# Side chain by side chain: a minibinder for UDP-glucose 4-epimerase

UDP-glucose 4-epimerase interconverts UDP-galactose and UDP-glucose. The site considered here combines hydrophobic helix surfaces, strands bearing basic side chains, and loops with exposed backbone.

The target sequence: MRNVIVTGSEGLVGSLLTRTLEAQGVEVVRYDLELGQDVRVQKDFAEALSGCEGIVHLAAVSRVIWGEQDPELCWATNVGGTQKVIEAAVEARERPWLVFASSREVYGDAAELPVGEDAAKQAVNVYGRAKIRGEELVHAARADGLRTSVVRLSNVYGSTGDHADRVVPAFTRAAALGGVLRVDGLGHTFDFTHVSDTVAGLVAICEQLHAGEARLPDLHLLTGQPTTLEQLARLALAHAHGQAKLVEAPPRSFDVANFYGDPSRARELLGWRAQVDIRSGVRQMVEDFARELGASEGAAASDPNLERVAAAL

The starting binder, 71 residues long: DLEKEVRDEFPDLTDEQVELLVEYIKNTTPKTAEESNKIKKELKEKYGFSDDEIDSIMYLLIFGEFGGYDF

Predicted starting complex, target first:
Amino acid sequence: MRNVIVTGSEGLVGSLLTRTLEAQGVEVVRYDLELGQDVRVQKDFAEALSGCEGIVHLAAVSRVIWGEQDPELCWATNVGGTQKVIEAAVEARERPWLVFASSREVYGDAAELPVGEDAAKQAVNVYGRAKIRGEELVHAARADGLRTSVVRLSNVYGSTGDHADRVVPAFTRAAALGGVLRVDGLGHTFDFTHVSDTVAGLVAICEQLHAGEARLPDLHLLTGQPTTLEQLARLALAHAHGQAKLVEAPPRSFDVANFYGDPSRARELLGWRAQVDIRSGVRQMVEDFARELGASEGAAASDPNLERVAAAL
Amino acid sequence: DLEKEVRDEFPDLTDEQVELLVEYIKNTTPKTAEESNKIKKELKEKYGFSDDEIDSIMYLLIFGEFGGYDF
């Protein structure tokens, strides 16, 4: 590979992918809304795509909660944006290959665990429905002669620069600060995948498409290891600094998310497996937060009249 | 919305008491576990908060601008 465009290049996955490809000598065109670049503006994307041999399409309204807050933007970005990327790819002289980042959210409340790639897609939120539609558009592009891959990601973590209200950053930051970890859902179970493993899998897929592979089936990049929120919190506590503690909070919702996937297809087709287990991934984030926060400006406490607050309680 | 989170955590506070606590939280940012320990000690010894109240305040200091976790 010599030239690749990465949409969503400034996000959790995209930033590490970009650096990884550049370290391998690949020229990367970074394309991200944070850089003033919108995939929905097809003329601009088509210009940026010129000369690229492949596309890694990560740009999305990328969180379920954001999709619920603005369903129309989620659909316009995730479906409309994907359609614009495909249209530009079909029209490009280079006939670039396309990797589409989908999500385990396409499965919804799957009936059987672990979930295989051929399981029914029954999304329960607009984010998942938009990803299903994106998968359909990408698969249809094969009829136009594009080499494509649909890759479903699962609860990716591993950067202190990730969103602070995502559960792994939140728990590991609190652990680093000797704070309180609150668990507000006892049985919530996820397949947390370290971002370095996600990127290694994406690179492996890019290499297969570049070599001429045109028939990759849908793939998970995930660990296959279920982790509950309680287990996640206790792992963070095991590496905490100071006197961090776990407190059970009242549930916000009584629906219990329960997901982990079958990773064997990526193993068989790519020789890929996750290398970072959740224990070491959580430990690393606690240590990274402790180092990074401790290097910044220290807090200065004021002395407001809190006696009146304490007395009222 | 920090004010909402403070009211949810401490529903019996008056508007003035909520404002005082919100102001404290906005101006108190622990950067290390040692700073967190000093804050916990001050909340208990100087102001007389209970251990449960201190847990709530420490949660708000570190996470209080958010209404919950995203997965």

All structures and outcomes below are computed by a structure prediction model, not measured, so real binding may differ. Each mutant is made from, and compared with, the best design so far, called the baseline.

## 1. What do N37Q and Y69R do together?

N37Q with Y69R is predicted to be strongly deleterious, and the mutant cannot be placed reliably on the target. In the baseline, binder N37 only grazes target Q243, while binder Y69 rests against target V167, A170, F171 and R182 and hydrogen bonds to the R182 backbone. A positive charge plausibly suits this hydrophobic, arginine-flanked patch poorly, though neither swap is tested alone.

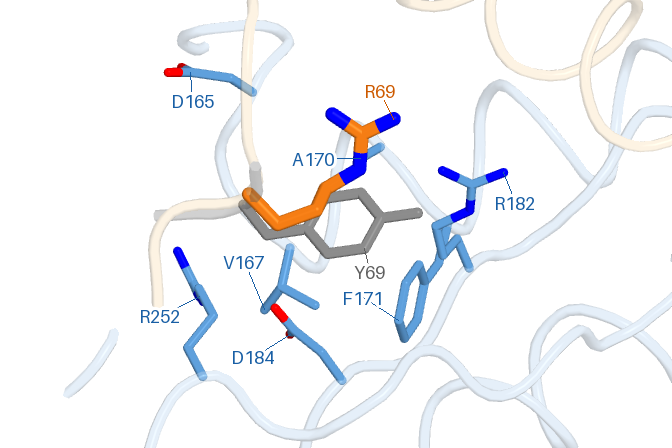
Y69R, with the old side chain gray, the new one orange, and target residues including V167, F171 and R182 blue. In every panel, a dashed line is a polar contact in that particular model; the discussion ignores those that don't recur across predictions.

## 2. How do K31H and D70K fare?

The K31H and D70K mutant ranks far lower, with no trustworthy binding geometry. Beforehand, binder K31 lies against target G298, and binder D70 forms a salt bridge with target R63 and backbone hydrogen bonds with D165 and V167. Lysine at 70 could turn attraction to R63 into repulsion, but K31H may contribute too.

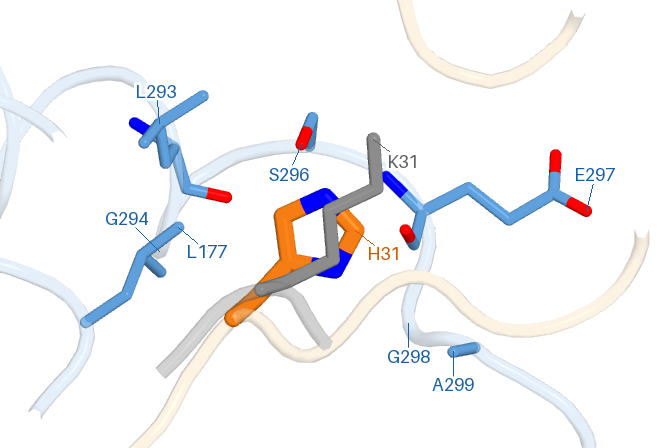
K31H, overlaid on the earlier design's pose, near target G294, E297 and G298.

## 3. What follows from T32S?

With T32S, the modelled interface improves, and this mutant becomes the baseline. The binder's loop threonine brushes target L177 and G294, whereas serine brushes only L177. Elsewhere, binder Y69 loses its packing against target A170, as does binder D70 against target R63. The contacts do not explain the gain, though removing a methyl group may let the loop settle differently.

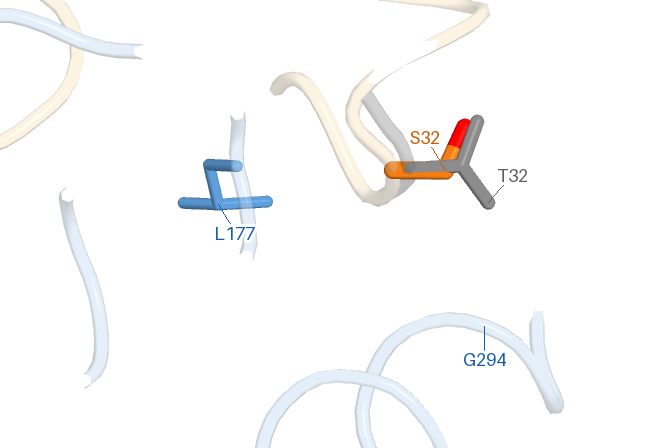
T32S beside target L177 and G294.

## 4. Does Y69F make a difference?

Y69F is far inferior by the score. In the current baseline, the binder's tyrosine hydrogen bonds to target D184 and to the backbones of R182 and D184, while its own backbone bonds to target R252. Phenylalanine loses all these bonds, although it keeps touching target F171 and trades V167 for A170. Since only a hydroxyl is removed, that group probably anchors the ring in this patch.

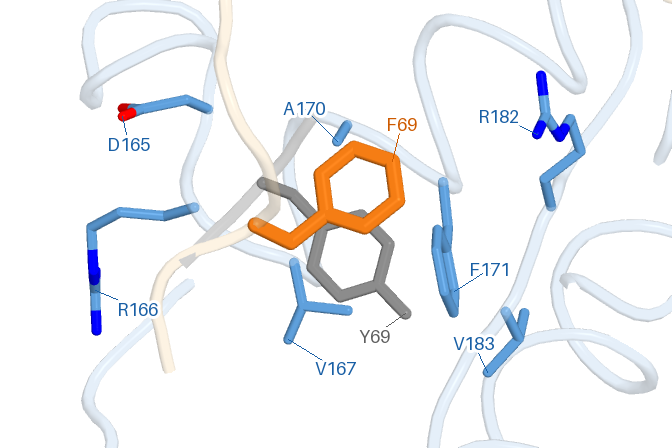
Y69F among target V167, A170, F171 and R182.

## 5. What comes of D55E?

D55E ranks lower. On the binder's fourth helix, either acid contacts target V180 and forms a salt bridge with K245. Elsewhere, however, binder K40 loses its hydrogen bond to the target Q243 backbone. The longer side chain may preserve its own charge pair at the cost of shifting its neighbours.

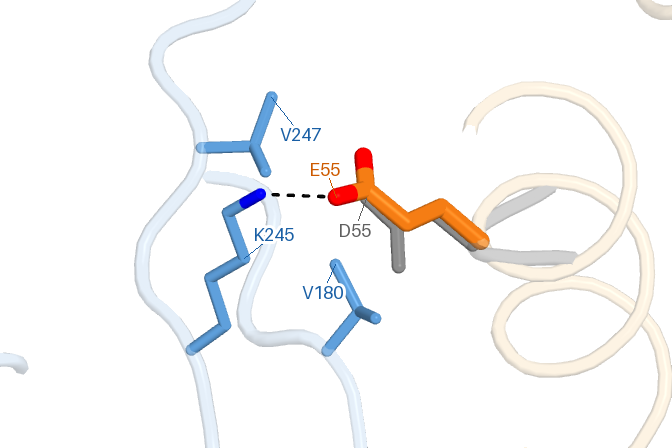
D55E with target V180, K245 and V247.

## 6. Where does I39R leave the design?

I39R is predicted to be neutral and is not kept. Isoleucine on the binder's third helix skims target A299, and arginine likewise skims A301. Binder Q17 and E23 gain contacts with target V309 and P304, respectively, but binder E42 comes close to the similarly charged target D303. These effects may cancel, or this peripheral position may simply matter little.

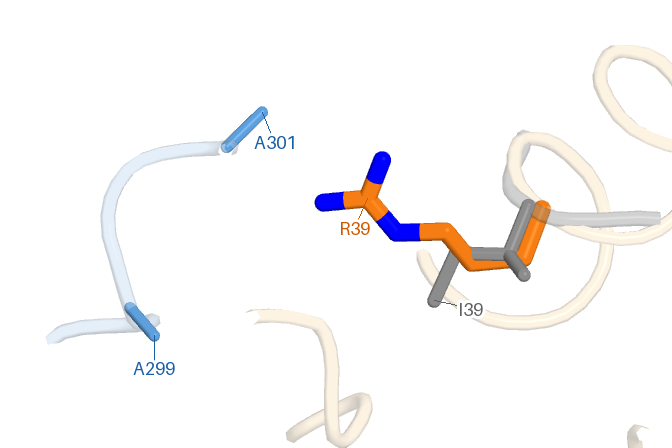
I39R near target A299 and A301.

## 7. What happens with K31S and F71A?

Under K31S and F71A, the modelled interface deteriorates sharply. The binder's terminal F71 nestles against target V167, F190 and L229, with a backbone hydrogen bond to N155. Alanine retains only the F190 contact. Binder S31, meanwhile, keeps the backbone bond to target G294 and adds a bond to the S296 backbone. Lost hydrophobic burial at 71 is the likelier cause, although the pair cannot prove it.

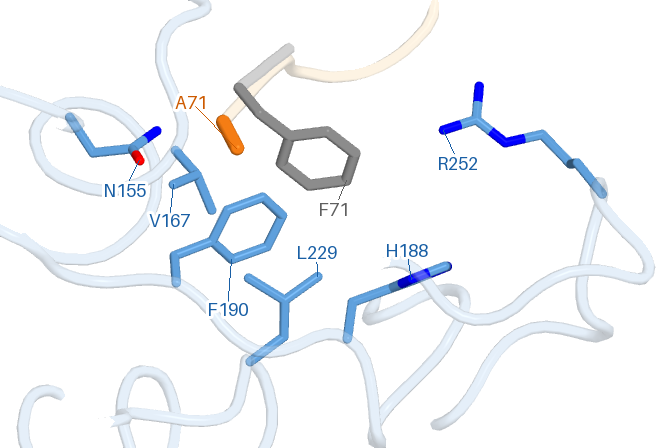
F71A with target N155, V167, F190 and L229.

## 8. How does pairing A33I with D70F turn out?

A33I with D70F ranks far below the baseline. On the binder's third helix, isoleucine exchanges alanine's contact with target H241 for A176, L177, A240 and Q243. Binder F70 preserves the backbone bonds to target D165 and V167 but gives up the R63 salt bridge. The missing charge, the added bulk at either position, or both could be responsible.

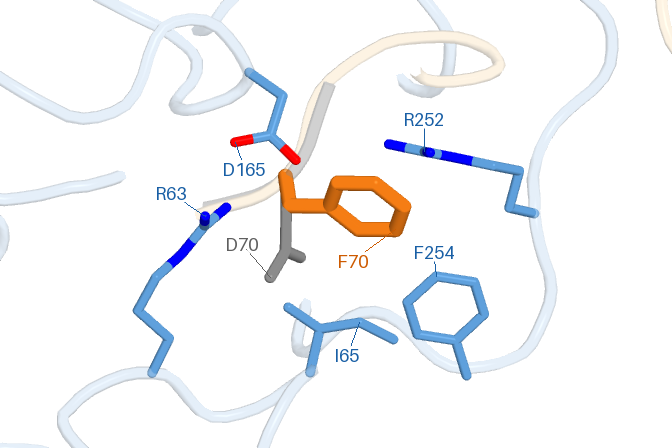
D70F beside target R63, I65 and D165.

## 9. What does D70V do on its own?

D70V is predicted to be deleterious. The binder's backbone still bonds to target D165 and V167, and valine leans on D165, but the R63 salt bridge and I65 contact disappear. This single swap suggests that the acid itself matters, consistent with the mutants carrying lysine or phenylalanine here.

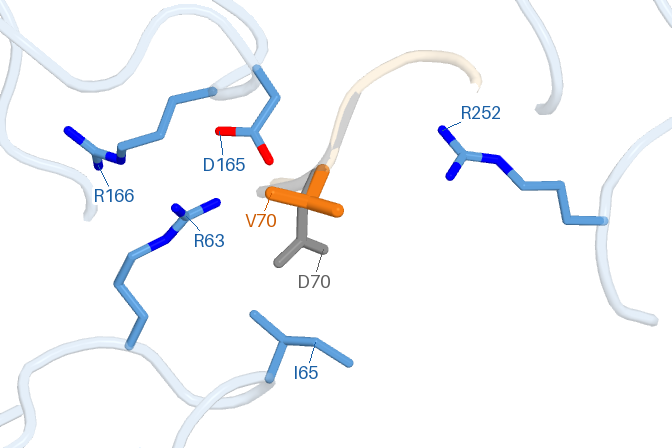
D70V with target R63, I65, D165 and R166.

## 10. What is the effect of P30M?

By the score, P30M is greatly inferior. Both proline and methionine in this binder loop make only glancing contact with target L177, so the contacts offer no explanation. Proline restricts backbone rotation and may help hold the loop in shape.

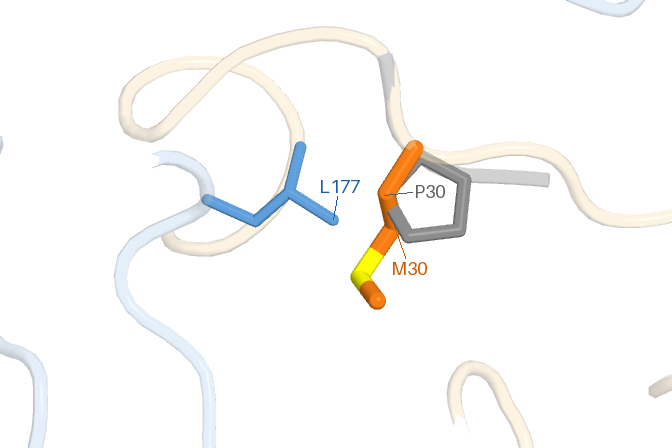
P30M next to target L177.

## 11. How does K31R compare?

K31R ranks lower than the baseline. The binder's arginine keeps lysine's backbone bond to target G294, spreads along S296, E297 and G298, and hydrogen bonds to the E297 backbone. These added contacts leave the decline unexplained, a reminder that touching more of the target need not improve a design.

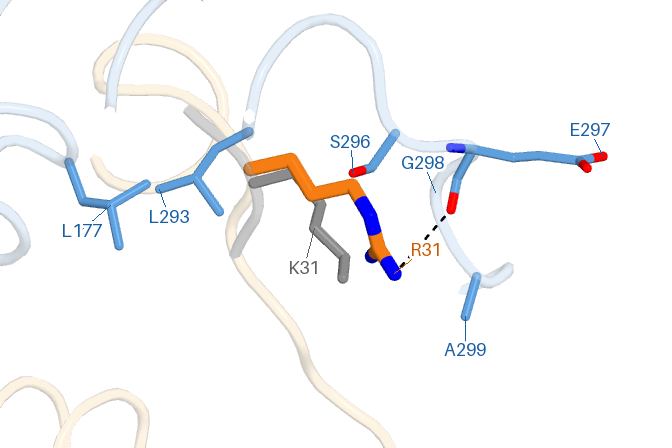
K31R alongside target S296, E297 and G298.

## 12. What does K40L bring?

K40L is predicted to be highly deleterious, leaving no dependable model of the complex. From the binder's third helix, lysine donates hydrogen bonds to the backbones of target G178 and Q243. Leucine's side chain cannot do this, so the swap probably removes an anchor spanning two separate stretches of the target.

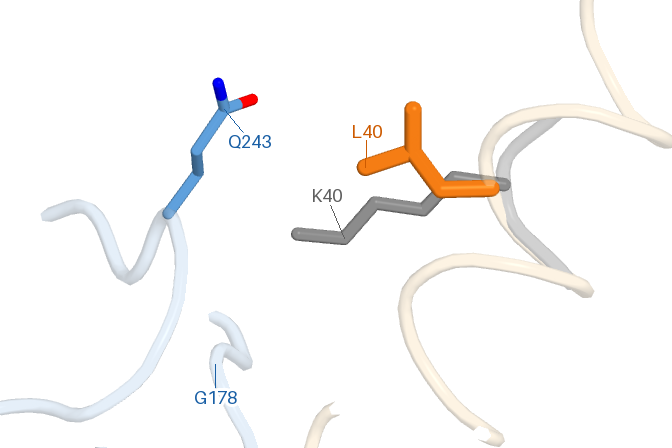
K40L, overlaid on the earlier design's pose, with target G178 and Q243.

## 13. What results from N37E and Y59F?

N37E with Y59F is superior by the score, and both swaps join the baseline. Binder N37 has no consistent target partner, whereas glutamate lies against target Q243 and hydrogen bonds to its backbone. On the binder's fourth helix, the ring at 59 meets target R182 with or without its hydroxyl.

Other contacts shift too: binder A33 gains target L177, while binder F66 loses target A164 and D165. The new Q243 interaction is a plausible source of the gain, but neither swap can be credited separately.

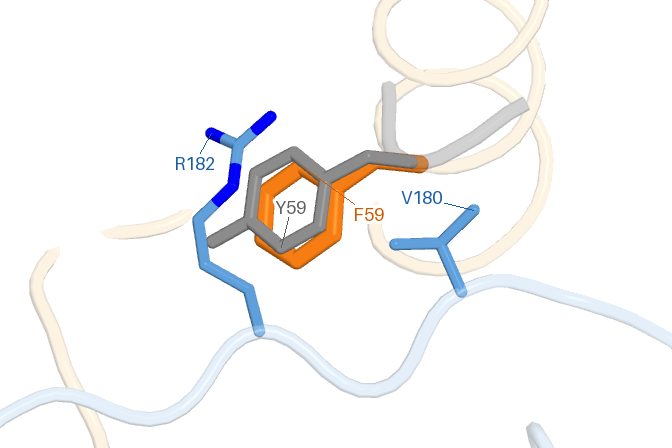
Y59F beside target V180 and R182.

## 14. How does the design respond to Q17E?

Q17E is predicted to be beneficial and is carried forward. Glutamine on the binder's second helix hydrogen bonds to the target R308 backbone and sits against V309. Glutamate only lightly touches these residues and A312.

Elsewhere, binder L20 gains contact with target N305 and binder T29 forms a backbone bond with target A299, while binder Y24 loses target P304. The benefit may come from this resettling, or from longer-range attraction between the new acid and target R308.

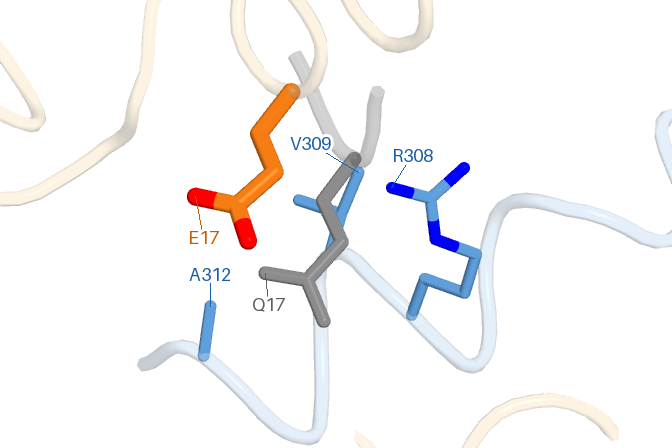
Q17E near target R308, V309 and A312.

## The resulting design

The best design carries T32S, N37E, Y59F and Q17E. It ranks far higher than the start, and its interface is predicted with confidence.

Its sequence: DLEKEVRDEFPDLTDEEVELLVEYIKNTTPKSAEESEKIKKELKEKYGFSDDEIDSIMFLLIFGEFGGYDF

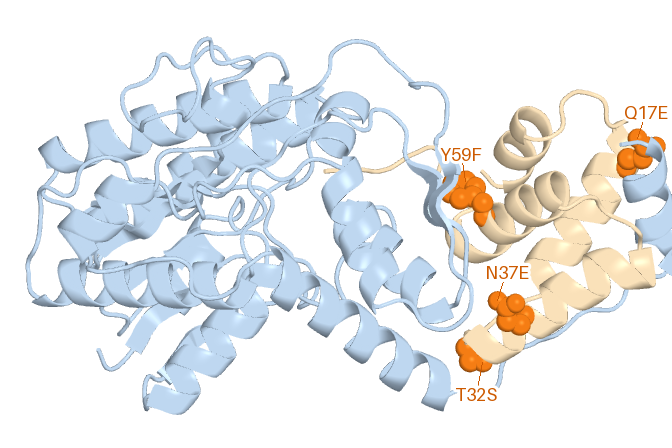
The whole final complex, target pale blue and binder pale orange, with side chains that differ from the start as orange spheres.

## What this target wants from a binder

The predictions favor a binder tail with tyrosine at 69, offering a ring to target F171 and a hydroxyl to the R182 backbone, and aspartate at 70, facing target R63. A large hydrophobic residue at 71, against target V167, F190 and L229, also appears useful, though that evidence comes from a paired swap.

Along the binder's helices, they favor lysine at 40 for the target G178 and Q243 backbones, aspartate over glutamate at 55 for target K245, and glutamate at 17 near target R308. Glutamate at 37 and phenylalanine at 59 are supported only together. Binder F10, L13, L20 and F49 cover the hydrophobic surface around target V309 and L313, but remain untested. In the binder loop at 30 to 32, proline, lysine and serine fare best among the residues tried.

The models argue against removing the hydroxyl at 69, the acid at 70, the amine at 40 or the proline at 30, and against choosing a larger side chain merely because it makes more contacts.